Q: The target is a transcriptional regulator from Gemmiger, possibly just one domain: MEAQIFNQRYHSYAEIQNVPDRMRWCRYHMGLMQKEVAALVGISEGVYMGLEKARNEYYEKDVVDKLAALFHIPVQDLLDEYNAFMYNDPAKKIREYRMSLGLGTERFARKIGTSDTCVRSWENNTKLISRKSWERCFKGKIK

The starting binder is a nanobody: EVQLVESGGGLVQAGGSLRLSCVASGITFSEYLTAWYRQPPGNERDWVATIVDENTAYADSVKGRFTVSRDNAKNTLYLQMNSLEPEDTATYYCWDRVNKIWGQGTLVTVSS

Predicted starting complex, target first:
């Protein structure tokens, strides 16, 4: 019932514009349960269910890579804007943006409305930037 | 018409090993995302193992003891079962996800 109703919504994979629906499309067309997908990529069923419902803020590169391989789709199809930013060296992206402005970390932090400690921790990978902070500080400013 | 036939079950003592086979034919092919399930006496059918391409997944209760594999040239799915326990006693089924077909099942009895 659920899979049948979902499959009627989309004529083809190519028309799907959001990550949760791409995941459901692939899983339904492969005939897999959520617990099978979760086990195949090495995560809990609850974590996978969260990805299909867009509840997870961030998911690890290894998980995305395994899902893309399992589903036979490009990694980019599983990345929204925030997770695409996080996938390819977010620390480097932040540092390069700051340097393009000619600012040290303390002045940069004041400019973007955060602390020097946050900027340093993002740039040295000791703390991952949250989606909320990314939306506030970097969305639309860094590719 | 039955297109999926399990074999290799039997009586084995605890700690022993068995290798189950599931042969696909006709409209059923081993590439159709086949999985192993089992139905213990008096219980519901439980998921055991799945193989997709070269990726495998297992239920927690069999992890490390069972290995699923596939030989597409022989159109056959395998389940290697090691370190068998009495709790593994069940009828074992293979599953065709595309055609929604079960095999007839093969009984595995593990005695203590």
């Amino acid at each position: 019932m659920e899979a049948q109703i979902f499959n009627q919504r989309y004529h083809s994979y190519a028309e799907i514009q959001n990550v949760p629906d791409r995941m459901r499309w692939c899983r339904y067309h492969m005939g897999l349960m959520q617990k099978e997908v979760a086990a195949l990529v090495g995560i809990s069923e609850g974590v996978y269910m969260g990805l299909e419902k867009a509840r997870n803020e961030y998911y690890e590169k290894d998980v995305v890579d395994k899902l893309a391989a399992l589903f036979h789709i490009p990694v980019q199809d599983l990345l929204d804007e925030y997770n695409a930013f996080m996938y390819n060296d977010p620390a480097k992206k932040i540092r390069e943006y700051r340097m393009s402005l000619g600012l040290g970390t303390e002045r940069f932090a004041r400019k973007i409305g955060t602390s020097d400690t946050c900027v340093r921790s993002w740039e040295n990978n000791t703390k991952l930037i949250s989606r909320k902070s990314w939306e506030r500080c970097f969305k639309g400013k860094i590719k | 018409e039955v297109q999926l036939v399990e074999s290799g079950g039997g009586l084995v003592q605890a700690g022993g090993s068995l290798r189950l086979s599931c042969v696909a034919s006709g409209i059923t092919f081993s590439e159709y995302l086949t999985a192993w399930y089992r139905q213990p006496p008096g219980n519901e059918r439980d998921w055991v193992a799945t193989i997709v391409d070269e990726n495998t997944a297992y239920a927690d209760s069999v992890k490390g003891r069972f290995t699923v594999s596939r030989d597409n040239a022989k159109n056959t799915l395998y389940l290697q079962m090691n370190s068998l326990e009495p709790e593994d006693t069940a009828t074992y089924y293979c599953w065709d996800r595309v055609n929604k077909i079960w095999g007839q099942g093969t009984l595995v009895t593990v005695s203590s």

Where does it sit?

A: On a patch of helices and loops around target E36, including the hydrophobic M30, L32, L40 and L70. Numbering is sequential along each chain, with no antibody scheme. All structures and binding changes here are computed rather than measured. Each step swaps binder residues in the template, the best design so far.

Q: What do V52W and V98Y do? V52 in CDR2 rests against target L70, while V98 in CDR3 has no steady contact.

A: They are predicted to weaken binding. No reliable pose emerges, so contacts cannot explain why.

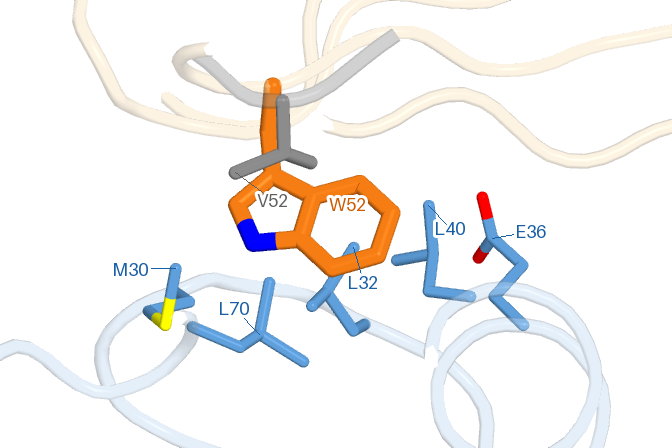
V52W overlaid on the template's pose near target L40 and L70, with the old side chain gray, the new one orange and target residues blue. Throughout, dashed lines are the polar contacts of just the one model drawn; the description keeps to bonds found in a majority of the models.

Q: What about A35K, T50R and D53T? A35 makes no steady contact, while T50 and D53 hydrogen-bond to target E36 and H72, respectively.

A: Computed binding goes down, and the pose is uncertain. Arginine could complement target E36 in charge, but may be too long for this spot.

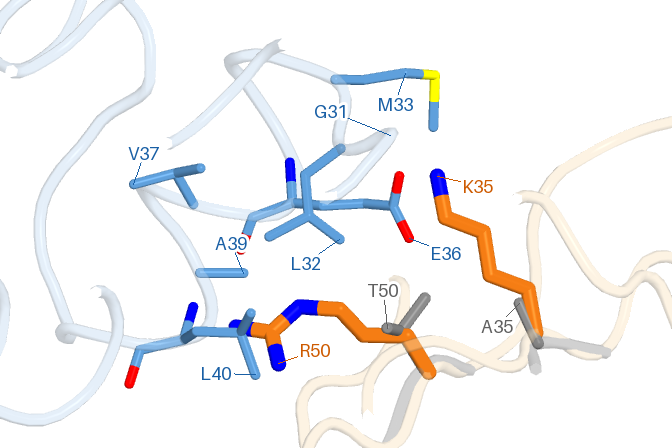
T50R and A35K on the template's pose, near target M33, E36 and L40.

Q: And V52I with R97P? Besides V52's contact with target L70, this involves R97's salt bridge to target E36, packing against L32 and hydrogen bond to the G31 backbone.

A: Predicted affinity decreases, with no dependable pose. Proline cannot supply arginine's charge or hydrogen bonds, which plausibly contributes.

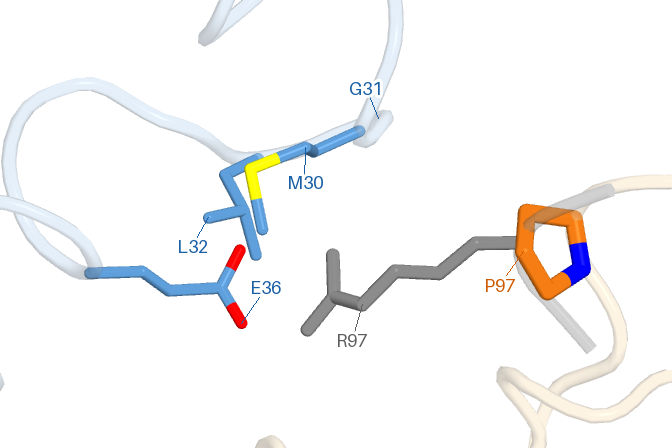
R97P on the template's pose, near target G31, L32 and E36.

Q: Suppose V52W and V98Y come with D53R, replacing the aspartate that bonds to target H72?

A: Predicted affinity increases greatly, and this becomes the template. In a shifted pose, W52 spreads across target L40, K66, A69 and L70. Y98 lies against target M30 and H72 and hydrogen-bonds to the L70 backbone, while binder N55 gains a bond to the target L40 backbone.

The same aromatic pair is computed to be unfavorable with D53, so D53R makes the difference here. Yet R53 only grazes target A69. Perhaps losing the aspartate frees the binder to settle where both rings fit.

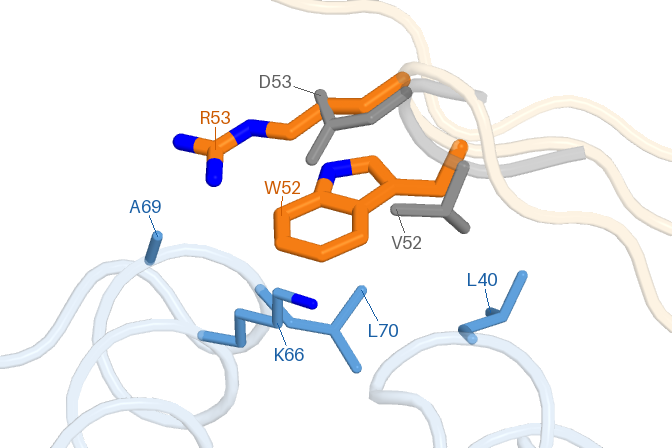
V52W and D53R near target L40, K66, A69 and L70, with the old binder laid onto the new pose.

Q: What of N55T, R97D and Y98L? N55 and Y98 hold those backbone bonds, and R97 still pairs with target E36.

A: Computed binding drops sharply. The binder adopts a different pose, with T55 at target I5, D97 at target Y13 and W25, and L98 without a steady partner. Repulsion between D97 and target E36 may help displace it.

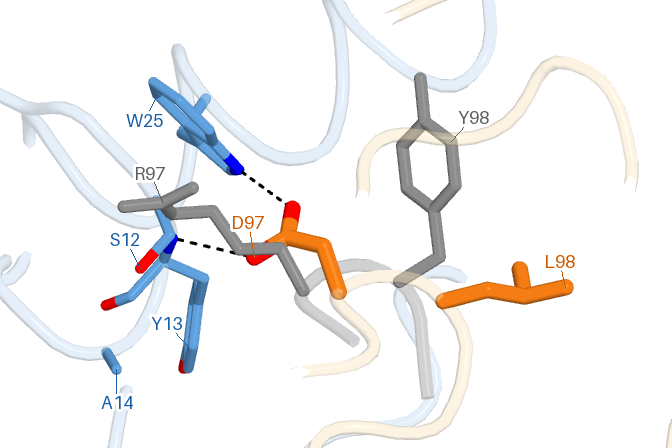
R97D and Y98L with target Y13 and W25, the old binder laid onto the new pose.

Q: How about T34L and R97K? T34 in CDR1 has no steady contact; R97 meets target L32, E36 and the M30 backbone.

A: The pair is predicted to strengthen binding, and both swaps enter the template. K97 keeps the packing and salt bridge but bonds to the target G31 backbone, and binder K100 gains a bond to the target H29 backbone. L34 has no steady contact, though it might help indirectly, so neither swap gets sole credit.

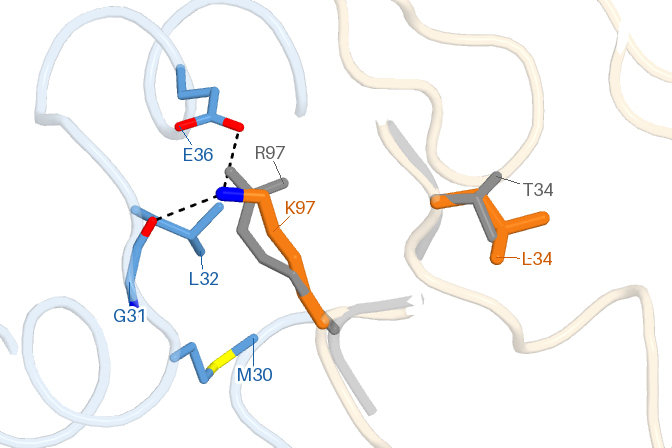
R97K and T34L with target M30, G31, L32 and E36.

Q: What follows from A57H and K97N? A57 touches target E36, which is also K97's salt-bridge partner.

A: They are expected to reduce affinity greatly, and no pose is trustworthy. Asparagine gives up charge and reach, while histidine may crowd the glutamate.

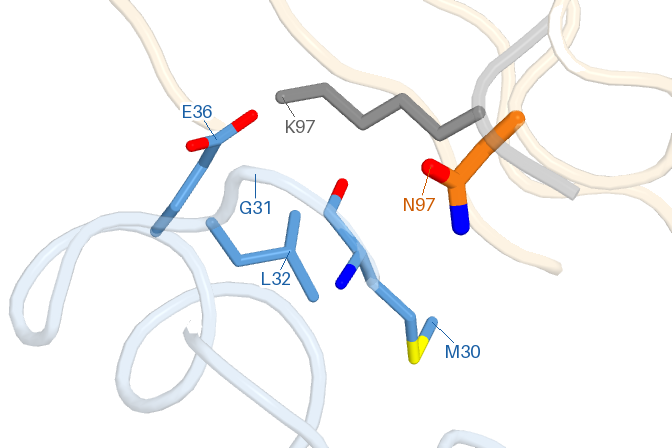
K97N on the template's pose, near target G31, L32 and E36.

Q: And F29L, K97Y and N99R? Only K97 has steady contacts, with target G31, L32 and E36.

A: Predicted affinity is about unchanged, so the template stays. Y97 leans on target L32 and hydrogen-bonds to E36, while L29 and R99 find no steady partner. This suggests that reach and a hydrogen-bond donor can stand in for the charge.

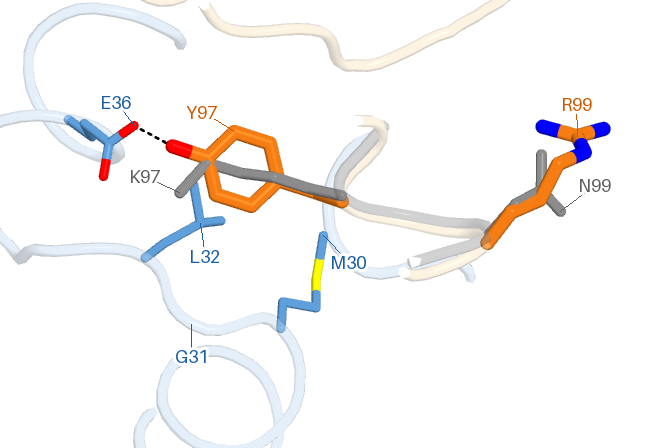
K97Y and N99R with target L32 and E36.

Q: What about N55L and Y98W? The old residues bond to the backbones of target L40 and L70, respectively.

A: This step is computed to be unfavorable. W98 retains the tyrosine's contacts and adds packing on target L70, while L55 touches target L40 without the hydrogen bond. That lost bond is a likely cost, though the larger ring may also matter.

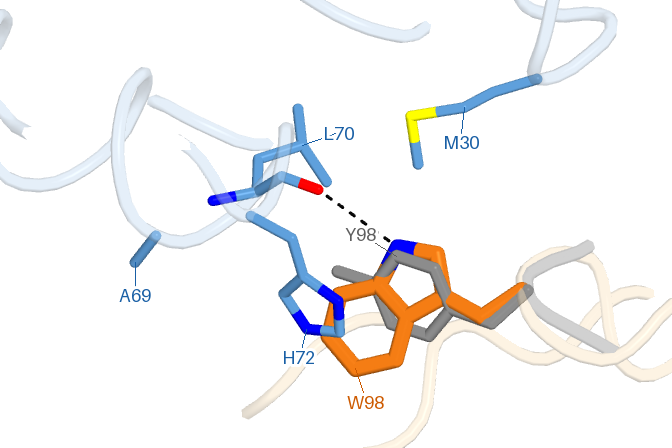
Y98W with target M30, L70 and H72.

Q: How do L33I, T50N and I51V fare? L33 sits against target L32 and L70, T50 bonds to target E36 and touches L40, and I51 brushes target L40.

A: Predicted affinity falls steeply, leaving no reliable pose. The swaps look mild, so exact shape may matter at the center of the interface.

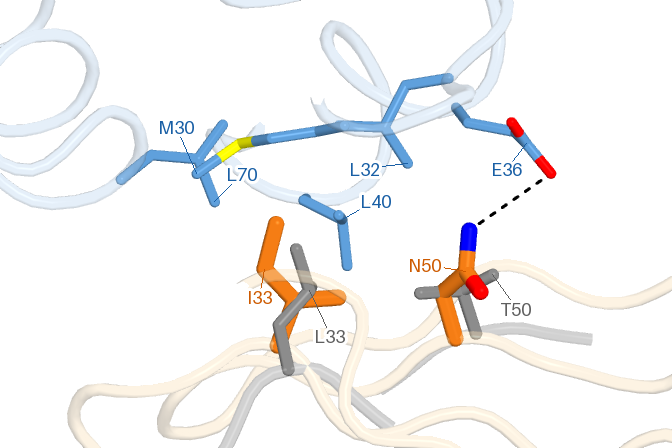
L33I and T50N with target L32, E36, L40 and L70.

Q: And L33F, R53E and N99R? L33 contacts those two target leucines, R53 grazes target A69, and N99 has no steady partner.

A: They are predicted to weaken binding greatly, and the pose is unresolved. Phenylalanine may be too bulky, or an acid at 53 may again disfavor the aromatic pair's arrangement.

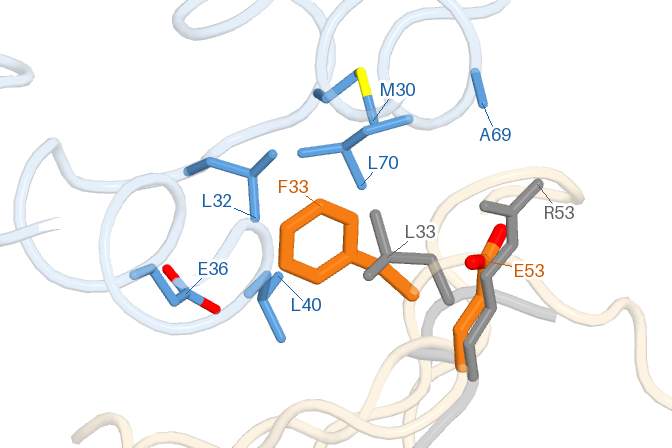
L33F and R53E on the template's pose, near target L32, A69 and L70.

Q: What do R53M, T56P and Y98F do? R53 skims target A69, T56 skims target A39 and L40, and Y98 bonds to the target L70 backbone.

A: Computed binding goes down. M53 has no steady contact, and P56 keeps its light touch. F98 still lies against target M30 and H72 but lacks the hydroxyl for the backbone bond, a plausible part of the loss.

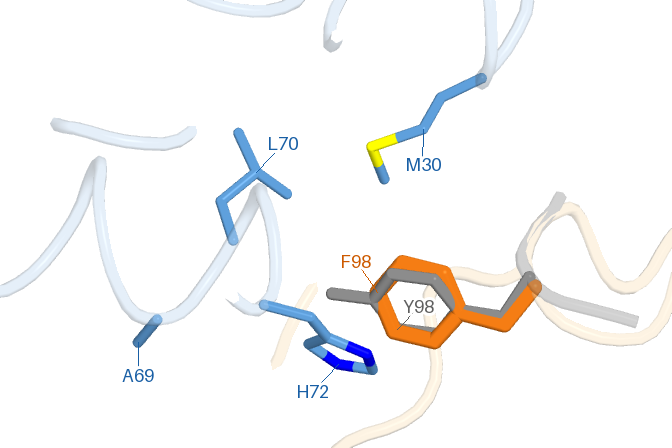
Y98F with target M30, L70 and H72.

Q: What about T56D and A57L? T56 lightly touches target A39 and L40, and A57 rests on target E36.

A: The pair is computed to be strongly unfavorable. D56 has no steady contact, and L57 reaches target E36 and L40. Binder W47 loses target M33 and K35, and binder L33 loses target L32, so the larger leucine may be prying the surfaces apart.

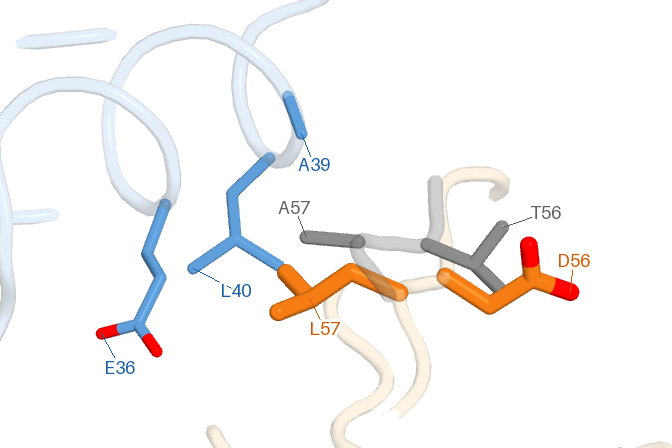
A57L and T56D with target E36, A39 and L40.

Q: And T50Y with I51T? T50 bonds to target E36, and both old residues touch target L40, I51 only faintly.

A: Predicted affinity decreases sharply, without a credible pose. Every larger residue tried at 50 accompanies a loss, which suggests limited room, although none comes alone.

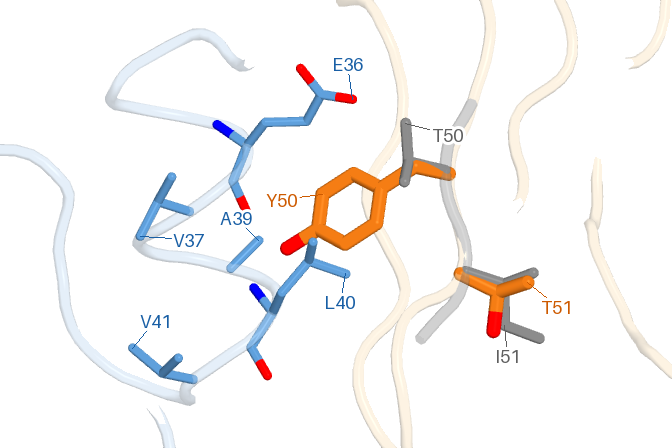
T50Y and I51T on the template's pose, near target E36, V37 and L40.

Q: What happens with W52S, N55H and Y98S? W52 covers target L40, K66, A69 and L70, N55 bonds to target L40, and Y98 meets target M30, L70 and H72.

A: Computed binding goes far down. The pose shifts, taking S52 to target P74 and D77 and H55 to target P74 and Q76, while S98 makes only glancing contacts. Serines probably cannot replace the broad hydrophobic surfaces of the rings.

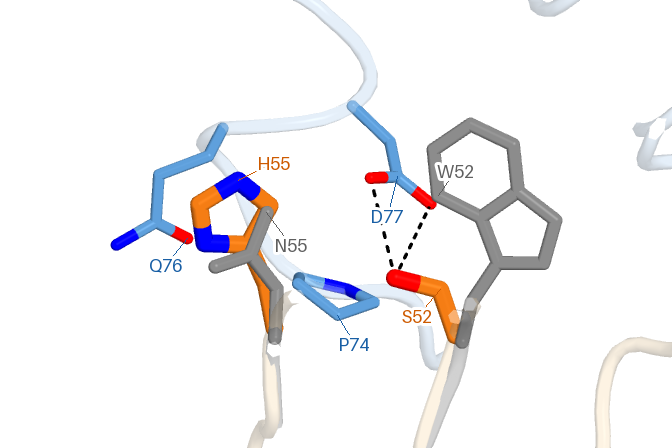
W52S and N55H near target P74, Q76 and D77, with the old binder laid onto the new pose.

Q: And W52D, N55I and Y98W, starting from those same contacts?

A: These are expected to reduce affinity severely. In a shifted pose, D52 hardly reaches target L40 and L70, I55 just brushes target L40, and W98 keeps only target H72. A short, charged aspartate is probably a poor match for the leucines.

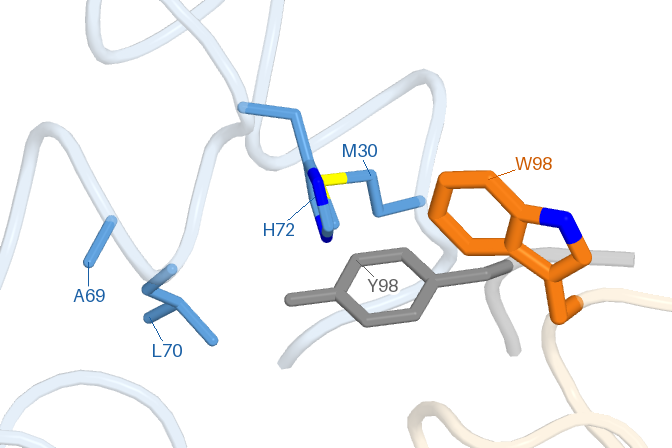
Y98W with target M30, L70 and H72.

Q: Which design is best overall?

A: The template carrying T34L, V52W, D53R, R97K and V98Y: EVQLVESGGGLVQAGGSLRLSCVASGITFSEYLLAWYRQPPGNERDWVATIWRENTAYADSVKGRFTVSRDNAKNTLYLQMNSLEPEDTATYYCWDKYNKIWGQGTLVTVSS

Its predicted binding is far stronger than the start's, with moderate confidence in the modelled interface.

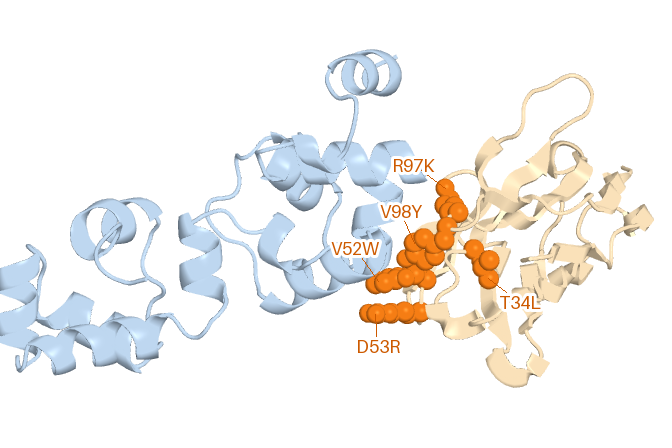
The final complex, with the target pale blue, the binder pale orange and side chains that differ from the start as orange spheres.

Q: What does this target want from a binder?

A: The predictions favor two aromatics: tryptophan at 52 over target L40 and L70, and tyrosine at 98 against target M30 and H72, bonding to the L70 backbone. Their benefit appears with arginine at 53 in place of aspartate.

Around target E36, they favor small residues at 50 and 57, framework W47 alongside, and a long hydrogen-bond donor at 97, such as lysine. Binder L33 adds hydrophobic packing, while N55 and K100 bond to the target's backbone.

Since the swaps come in groups, the warnings are inferences: avoid acids at 52, 53 and 97, bulk at 50 and 57, short side chains at 97, and swaps that give up the backbone bonds at 55 and 98.